# Fitting a nanobody to the strands of a DUF3224 protein

A lone arginine stood among the largely hydrophobic strands that formed the binding site on the target, a DUF3224 domain-containing protein from Xanthomonadales. The binder was a nanobody of 116 residues. Structures and outcomes alike came from computational assessment of the interface, not from experiment.

Target sequence: MFMSTHAKGQFDVKLTPQAAEDGVGHPSIGRLGLFKQFHGDIEGVAHGQMLGVRTAVEGSAGYVAIDHVEASVHGRRGTFVLQHSGTMRQGQMSLVVTVVPDSGTDELTGLRGRLDIQIVDGKHYYDFAYELPSA

Starting nanobody: EVKLVESGGGLVQPGGSLRLSCAASGSTFEFDNMGWYRQTPGKQRDLVADIDNTGKADYGDSVKGRFTISRDNTKNTVYLQMNSLKPEDTAVYYCYGFSYMGAGYWGQGTQVTVSS

Backbone model:
């Protein structure tokens, strides 16, 4: 039985609108590029894409995203992929961010984990609960 | 209802200046980044300037050094100071604001025309 290890810190994020091709998608769906700079126990960058929708009810929205991370996690270097499913119901946030199975490379081969995100005064704090195979 | 409202566009001679502003009306909420894109007829929107909630700015290559973006988080408002304007800056300028936990908003656009 493995116990999860926790990597903590903050990340900066930049969202960039992306044009949809003619006949692809729907005008109500926002398409955004994601860039993250991780600080703390994770050091590195992530690049990804987000699809999101806001509804007619203020504070209600949903998004999915995938981002590719090039980073060290507690000094172990490699890459991995995160997938996101997020909702907001009238301001109440629910978010699941997990490592895509078998996406870890190099020292992060076999990585499993879940990234919890808290946003406080515009700052994005993370708590990455993860497991690696016996080194 | 939440809307982004642009102001400050208009007609200006080459070498002149304009200041655009964009405010969220009807509600307050925090954007991770706000900024401006511009569009000329028949072309896709191009980045003009972007500013995140910490004040870090990014600019399109053609406006770097001439335009300055700034932001007042307490008013959910973003500003674009445009100096040394050129005819190629003629476009509709669209304000935007995006949040990590949701989709974003676009303004209706404001026309900037640089002509003698």
């Amino acid at each position: 039985m493995f116990m999860s290890t926790h990597a903590k810190g903050q990340f900066d994020v930049k969202l960039t609108p992306q044009a949809a091709e003619d006949g692809v998608g729907h005008p109500s769906i926002g398409r955004l590029g994601l860039f993250k700079q991780f600080h703390g126990d994770i050091e590195g960058v992530a690049h990804g894409q987000m699809l999101g929708v806001r509804t007619a009810v203020e504070g209600s929205a949903g998004y999915v995203a995938i981002d590719h991370v090039e980073a060290s996690v507690h000094g172990r270097r490699g890459t991995f992929v995160l997938q996101h499913s997020g909702t907001m119901r009238q301001g109440q946030m629910s978010l699941v961010v997990t490592v895509v199975p078998d996406s870890g490379t190099d020292e992060l081969t076999g990585l499993r984990g879940r990234l919890d995100i808290q946003i406080v005064d515009g700052k994005h704090y993370y708590d990455f609960a993860y497991e690696l195979p016996s080194a | 209802e939440v809307k982004l409202v642009e102001s400050g566009g208009g007609l200006v001679q080459p070498g002149g200046s304009l200041r655009l502003s964009c405010a969220a009306s009807g509600s307050t909420f925090e954007f991770d980044n706000m900024g401006w894109y511009r569009q000329t007829p028949g072309k896709q929107r191009d980045l003009v300037a972007d500013i995140d909630n910490t004040g870090k700015a990014d600019y399109g290559d053609s406006v770097k050094g001439r335009f300055t973006i700034s932001r007042d988080n307490t008013k959910n408002t973003v500003y674009l100071q445009m100096n040394s304007l050129k005819p190629e800056d003629t476009a509709v300028y669209y304000c935007y604001g995006f949040s990590y936990m949701g989709a974003g908003y676009w303004g209706q656009g404001t026309q900037v025309t640089v002509s003698s």

Numbering ran sequentially along each chain, without an antibody scheme. Each candidate was made by mutating the best design so far, the incumbent, and was compared with it.

## Where CDR1 and CDR3 met the strands

The first candidate, with aspartate in place of Asn33 in CDR1 and glycine in place of Ala103 in CDR3, was predicted to lose affinity. Asn33 had rested against the target's Leu15 and hydrogen-bonded to its backbone, while Ala103 had touched the target's Val53. The candidate could not be placed reliably. Aspartate lacks asparagine's hydrogen-bond donor, a possible cause, but neither mutation was tested alone.

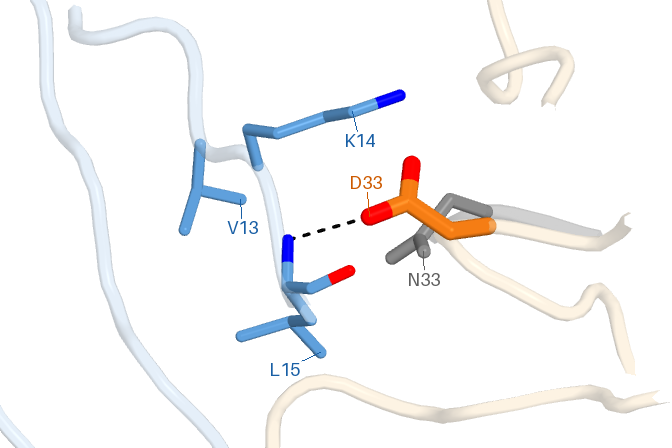
Aspartate in place of Asn33 near target Val13, Lys14 and Leu15, with the old side chain gray, the new one orange and target residues blue. In every panel, a dashed line is a polar contact in that particular model; the text counts only contacts that most of the models share.

With arginine in place of Gly102 and glycine in place of Ala103, both in CDR3, the interface was predicted to become stronger. Gly102 had only grazed the target, whereas Arg102 lay against target Met88. Gly103 gave up the contact with target Val53, but the backbones of binder Arg102 and Gly104 now hydrogen-bonded to target Arg54. The loop may have settled more closely, and this candidate became the incumbent.

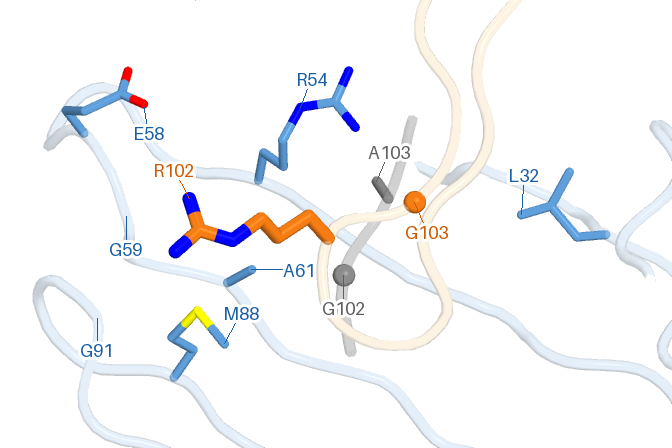
Arginine in place of Gly102 and glycine in place of Ala103, near target Leu32, Arg54 and Met88.

With alanine in place of Met101 in CDR3, predicted affinity went down sharply. Methionine had nestled among the target's Tyr63, Met88 and Met93, and without it no dependable binding arrangement emerged. A methyl group was probably too short to reach this hydrophobic patch.

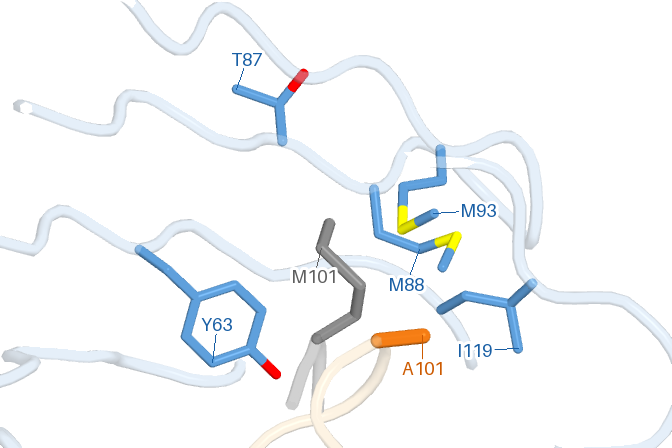
Alanine in place of Met101, with target Tyr63, Met88 and Met93.

Modeling suggested that leucine in place of both Asp32 in CDR1 and Ser99 in CDR3 greatly loosened binding. Asp32 had leaned on target Val13 and hydrogen-bonded to target His124, while Ser99 had merely brushed target Leu15. The candidate's position on the target was uncertain, so a lost hydrogen bond and crowding both remained possible explanations.

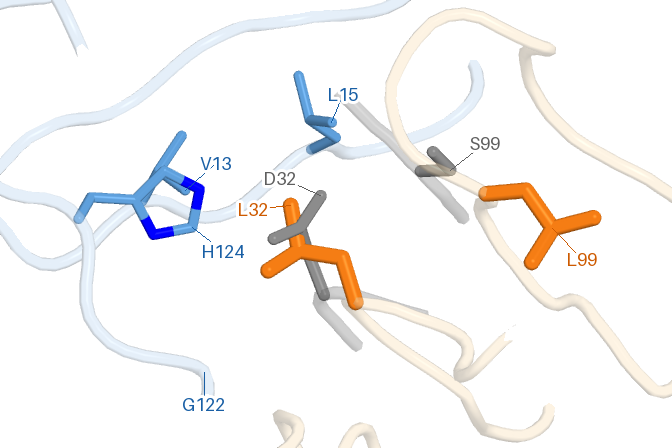
Leucine in place of both Asp32 and Ser99, with target Val13, Leu15 and His124.

## The CDR3 aromatics and the CDR2 edge

With phenylalanine in place of Tyr100 in CDR3, computed binding strength seemed about level with the incumbent's. Tyrosine had sat among the target's Val13, Leu34, Lys36 and Ile117, hydrogen-bonding to its Lys36 and His84. Phenylalanine lost those bonds but lay against target Lys36, His84 and Ile117, suggesting that the hydroxyl brought little net benefit. The mutation was not retained.

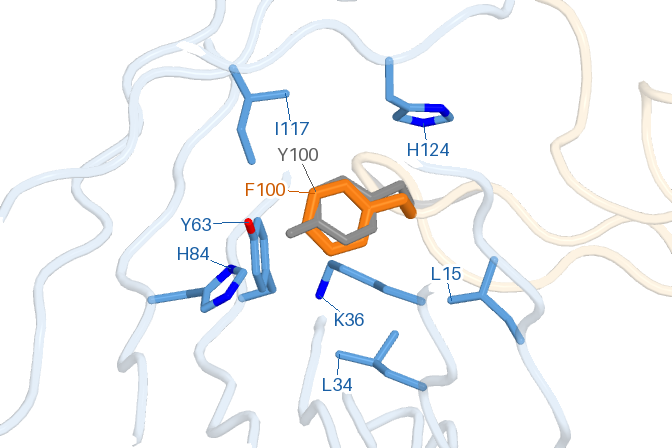
Phenylalanine in place of Tyr100, among target Lys36, His84 and Ile117.

The complex bearing glutamate in place of Asp50 in CDR2 and alanine in place of Ser99 was predicted to be far looser than the incumbent's. Asp50 had rested on target Lys14, which glutamate scarcely touched, and binder Phe98 lost contact with target Thr16. Alanine, like serine, only skimmed target Leu15. The longer acid may have fitted poorly, though these modest changes did not fully explain so large a loss.

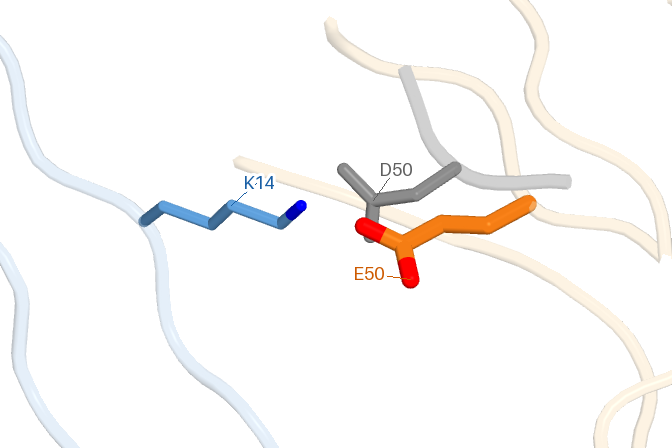
Glutamate in place of Asp50, beside target Lys14.

The candidate with asparagine in place of Thr54 in CDR2 and phenylalanine in place of Tyr100 was expected to gain affinity. Threonine had made no consistent contact, whereas asparagine's amide hydrogen-bonded to target Asp12. Phe100 sat against the target's Leu34, Lys36, His84 and Ile117. Because phenylalanine alone had been neutral, the asparagine was the likelier source of the gain. Both mutations were carried forward.

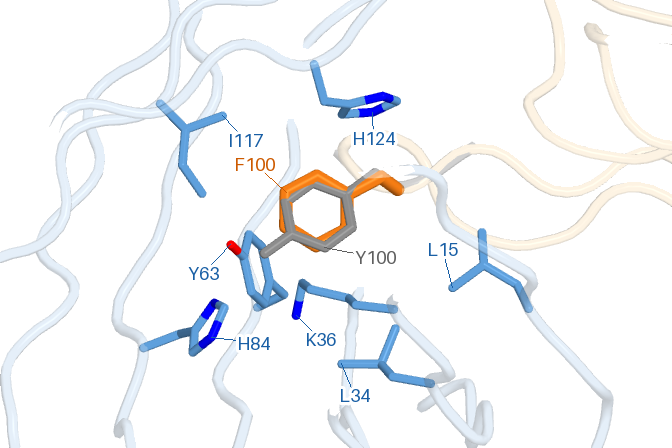
Phenylalanine in place of Tyr100, with target Leu34, Lys36, His84 and Ile117.

With glycine in place of Phe98 in CDR3, the modeled interface became stronger. The ring had covered the target's Leu15, Thr16, Pro17 and Leu32, while glycine hardly reached Leu15. However, binder Tyr96 now hydrogen-bonded to the backbone of target Leu15 and lay against target Pro17. Binder Phe100 traded target Leu34 for Val13, and binder Asn53 lost its hydrogen bond to the backbone of target Gly122. Removing a bulky ring perhaps let its neighbors fit better, and Gly98 joined the incumbent.

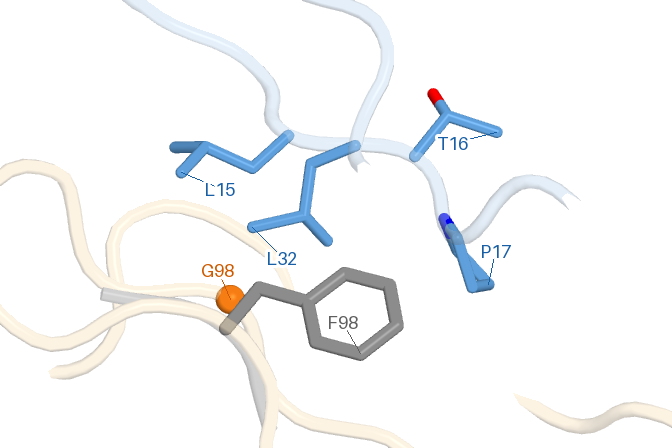
Glycine in place of Phe98, near target Leu15, Thr16, Pro17 and Leu32.

With phenylalanine in place of Asn53 in CDR2 and tyrosine in place of Ser99, predicted affinity fell steeply. Phenylalanine reached the target's Asp121 and Gly122, a loop that asparagine had only grazed, while tyrosine made little more contact than serine. Meanwhile, binder Tyr96 and Arg102 lost their hydrogen bonds to target Leu15 and Arg54, respectively. The added bulk may have displaced CDR3.

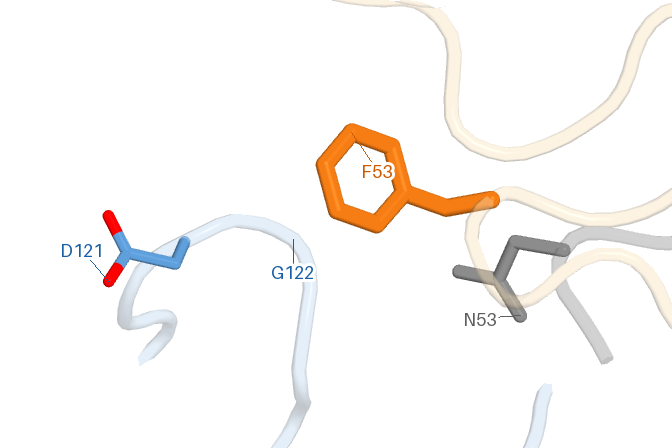
Phenylalanine in place of Asn53, beside target Asp121 and Gly122.

The modeled complex suggested that tyrosine in place of both Asp32 and Phe100 loosened binding greatly. Binder Tyr32 still touched target Val13 but lacked aspartate's hydrogen bond to target His124. Tyr100 hydrogen-bonded to target Tyr63 and His84, though it no longer rested against either histidine. Since the two rings had earlier been interchangeable at position 100, suspicion fell on position 32, but the surrounding design had changed since that comparison.

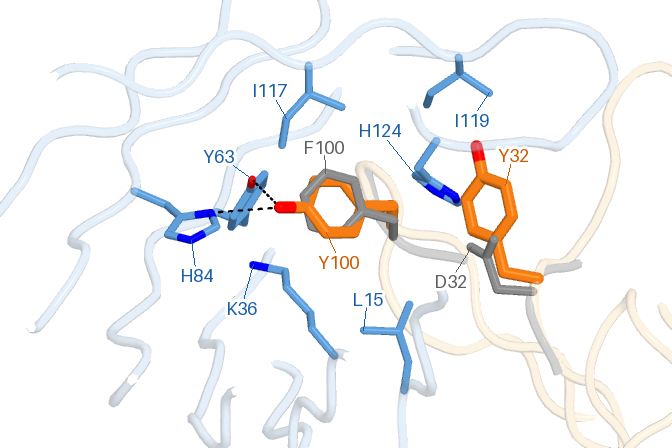
Tyrosine in place of both Phe100 and Asp32, near target Tyr63, His84 and His124.

## CDR3 between the target's Arg54 and the hydrophobic surface

With glycine in place of Arg102 and aspartate in place of Tyr105, both in CDR3, computed binding strength seemed lower than the incumbent's. Aspartate formed a salt bridge with target Arg54, against which tyrosine had rested. Gly102 kept the backbone hydrogen bond to that arginine but lost target Met88, and binder Gly104 lost its own bond to the arginine. Neither the charge pair nor new contacts from binder Thr28 and Phe29 appeared to compensate.

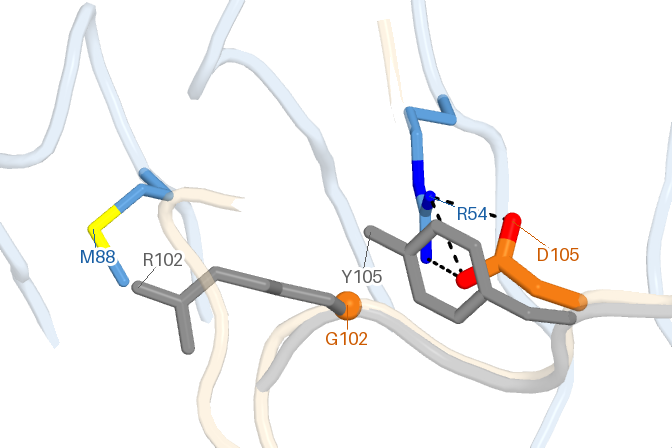
Glycine in place of Arg102 and aspartate in place of Tyr105, with target Arg54 and Met88.

The complex with valine in place of Met101 and glutamate in place of Gly103 was likely looser than the incumbent's, according to the prediction. Valine retained target Tyr63 and Met88 but missed Met93. Glutamate made a salt bridge with target Arg54, which glycine had only brushed, while binder Phe100 exchanged target Val13 and His84 for Tyr63. Again, pairing charges apparently failed to offset disturbed hydrophobic packing.

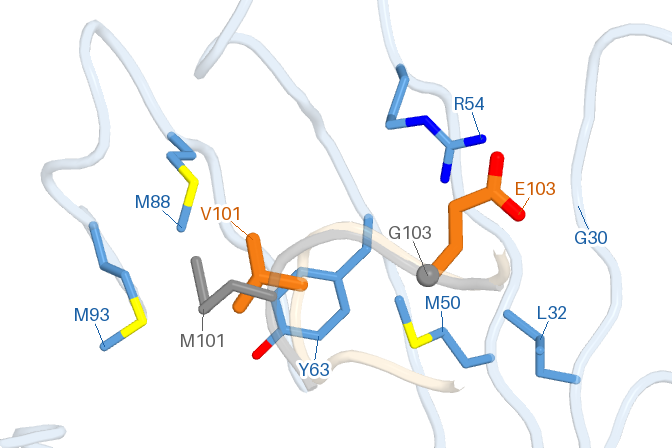
Valine in place of Met101 and glutamate in place of Gly103, with target Arg54, Tyr63, Met88 and Met93.

The candidate with arginine in place of Tyr96 and tyrosine in place of Arg102, both in CDR3, was predicted to lose much of its affinity. Tyr96 had engaged target Leu15 and Pro17, and Arg102 had engaged target Arg54 and Met88. No trustworthy placement was found, so the loss could not be assigned to either mutation.

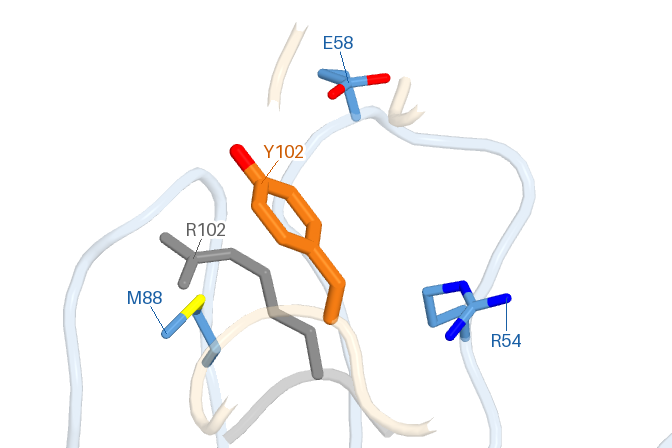
Tyrosine in place of Arg102, laid onto the earlier design's pose, with target Arg54, Glu58 and Met88.

With tyrosine in place of Asp32 and arginine in place of Gly103, the interface was predicted to become far weaker. This time binder Tyr32 did hydrogen-bond to target His124, so that bond alone was no safeguard. Arg103 brought a positive charge close to target Arg54, and binder Phe100 lost its packing against target Val13, His84 and Ile117. Charge repulsion, or bulk at either position, could have unseated the ring.

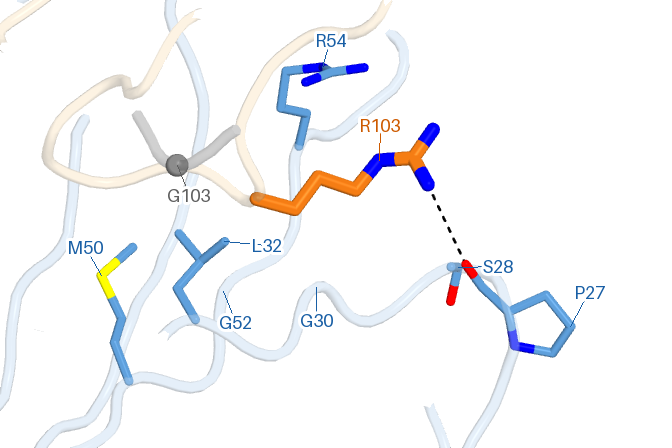
Arginine in place of Gly103, near target Gly30, Leu32 and Arg54.

With glutamate in place of Phe100, predicted affinity dropped sharply. The ring had fitted among the target's Val13, His84, Ile117 and His124, whereas glutamate made only glancing contacts. Binder Asp50 also stopped resting on target Lys14. A charged carboxylate is costly to bury, and it probably could not replace an aromatic face in this largely nonpolar pocket.

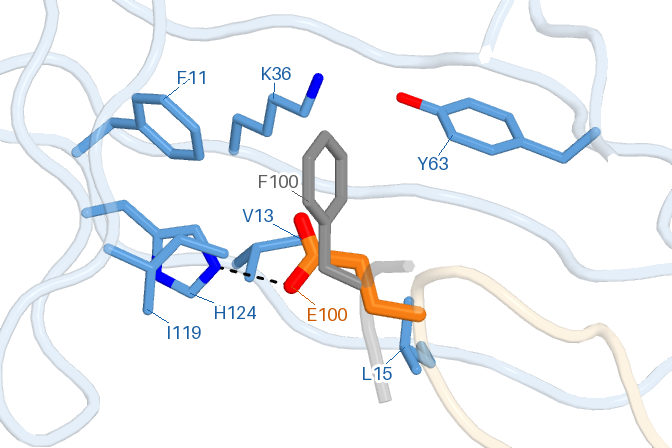
Glutamate in place of Phe100, among target Val13, Leu15, Tyr63 and His124.

## The whole interface

The best design carried asparagine in place of Thr54, glycine in place of Phe98, phenylalanine in place of Tyr100, arginine in place of Gly102 and glycine in place of Ala103. It was predicted to bind far better than the starting nanobody, with a confidently modeled interface.

Final nanobody: EVKLVESGGGLVQPGGSLRLSCAASGSTFEFDNMGWYRQTPGKQRDLVADIDNNGKADYGDSVKGRFTISRDNTKNTVYLQMNSLKPEDTAVYYCYGGSFMRGGYWGQGTQVTVSS

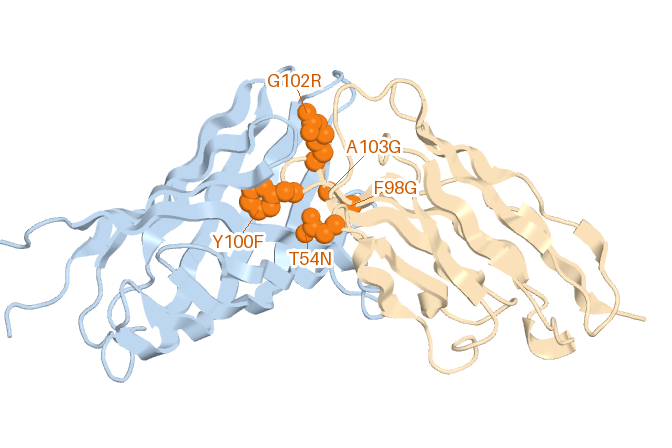
The whole final complex, with the target pale blue, the binder pale orange and side chains that differ from the start as orange spheres.

The predictions favored a binder anchored by two CDR3 side chains: an aromatic ring at position 100, near target Val13, His84 and Ile117, and a long hydrophobic methionine at 101, spanning target Tyr63, Met88 and Met93. Around them, they favored glycine at 98 with tyrosine at 96 along target Leu15 and Pro17, and arginine at 102 paired with glycine at 103. Target Arg54 was best met by the loop's backbone and the ring of binder Tyr105.

At the polar edge, the favored design paired binder Asp32 with target His124, binder Asn33 with the backbone of target Leu15, binder Asn54 with target Asp12, and binder Asp50 and Asp58 with target Lys14.

The clearest things to avoid were an acid at binder position 100 and a very short side chain at 101. Less certainly, because the mutations came in pairs, the predictions also disfavored bulk at 32 or 99, either charge at 103, and trading established packing for a salt bridge to target Arg54.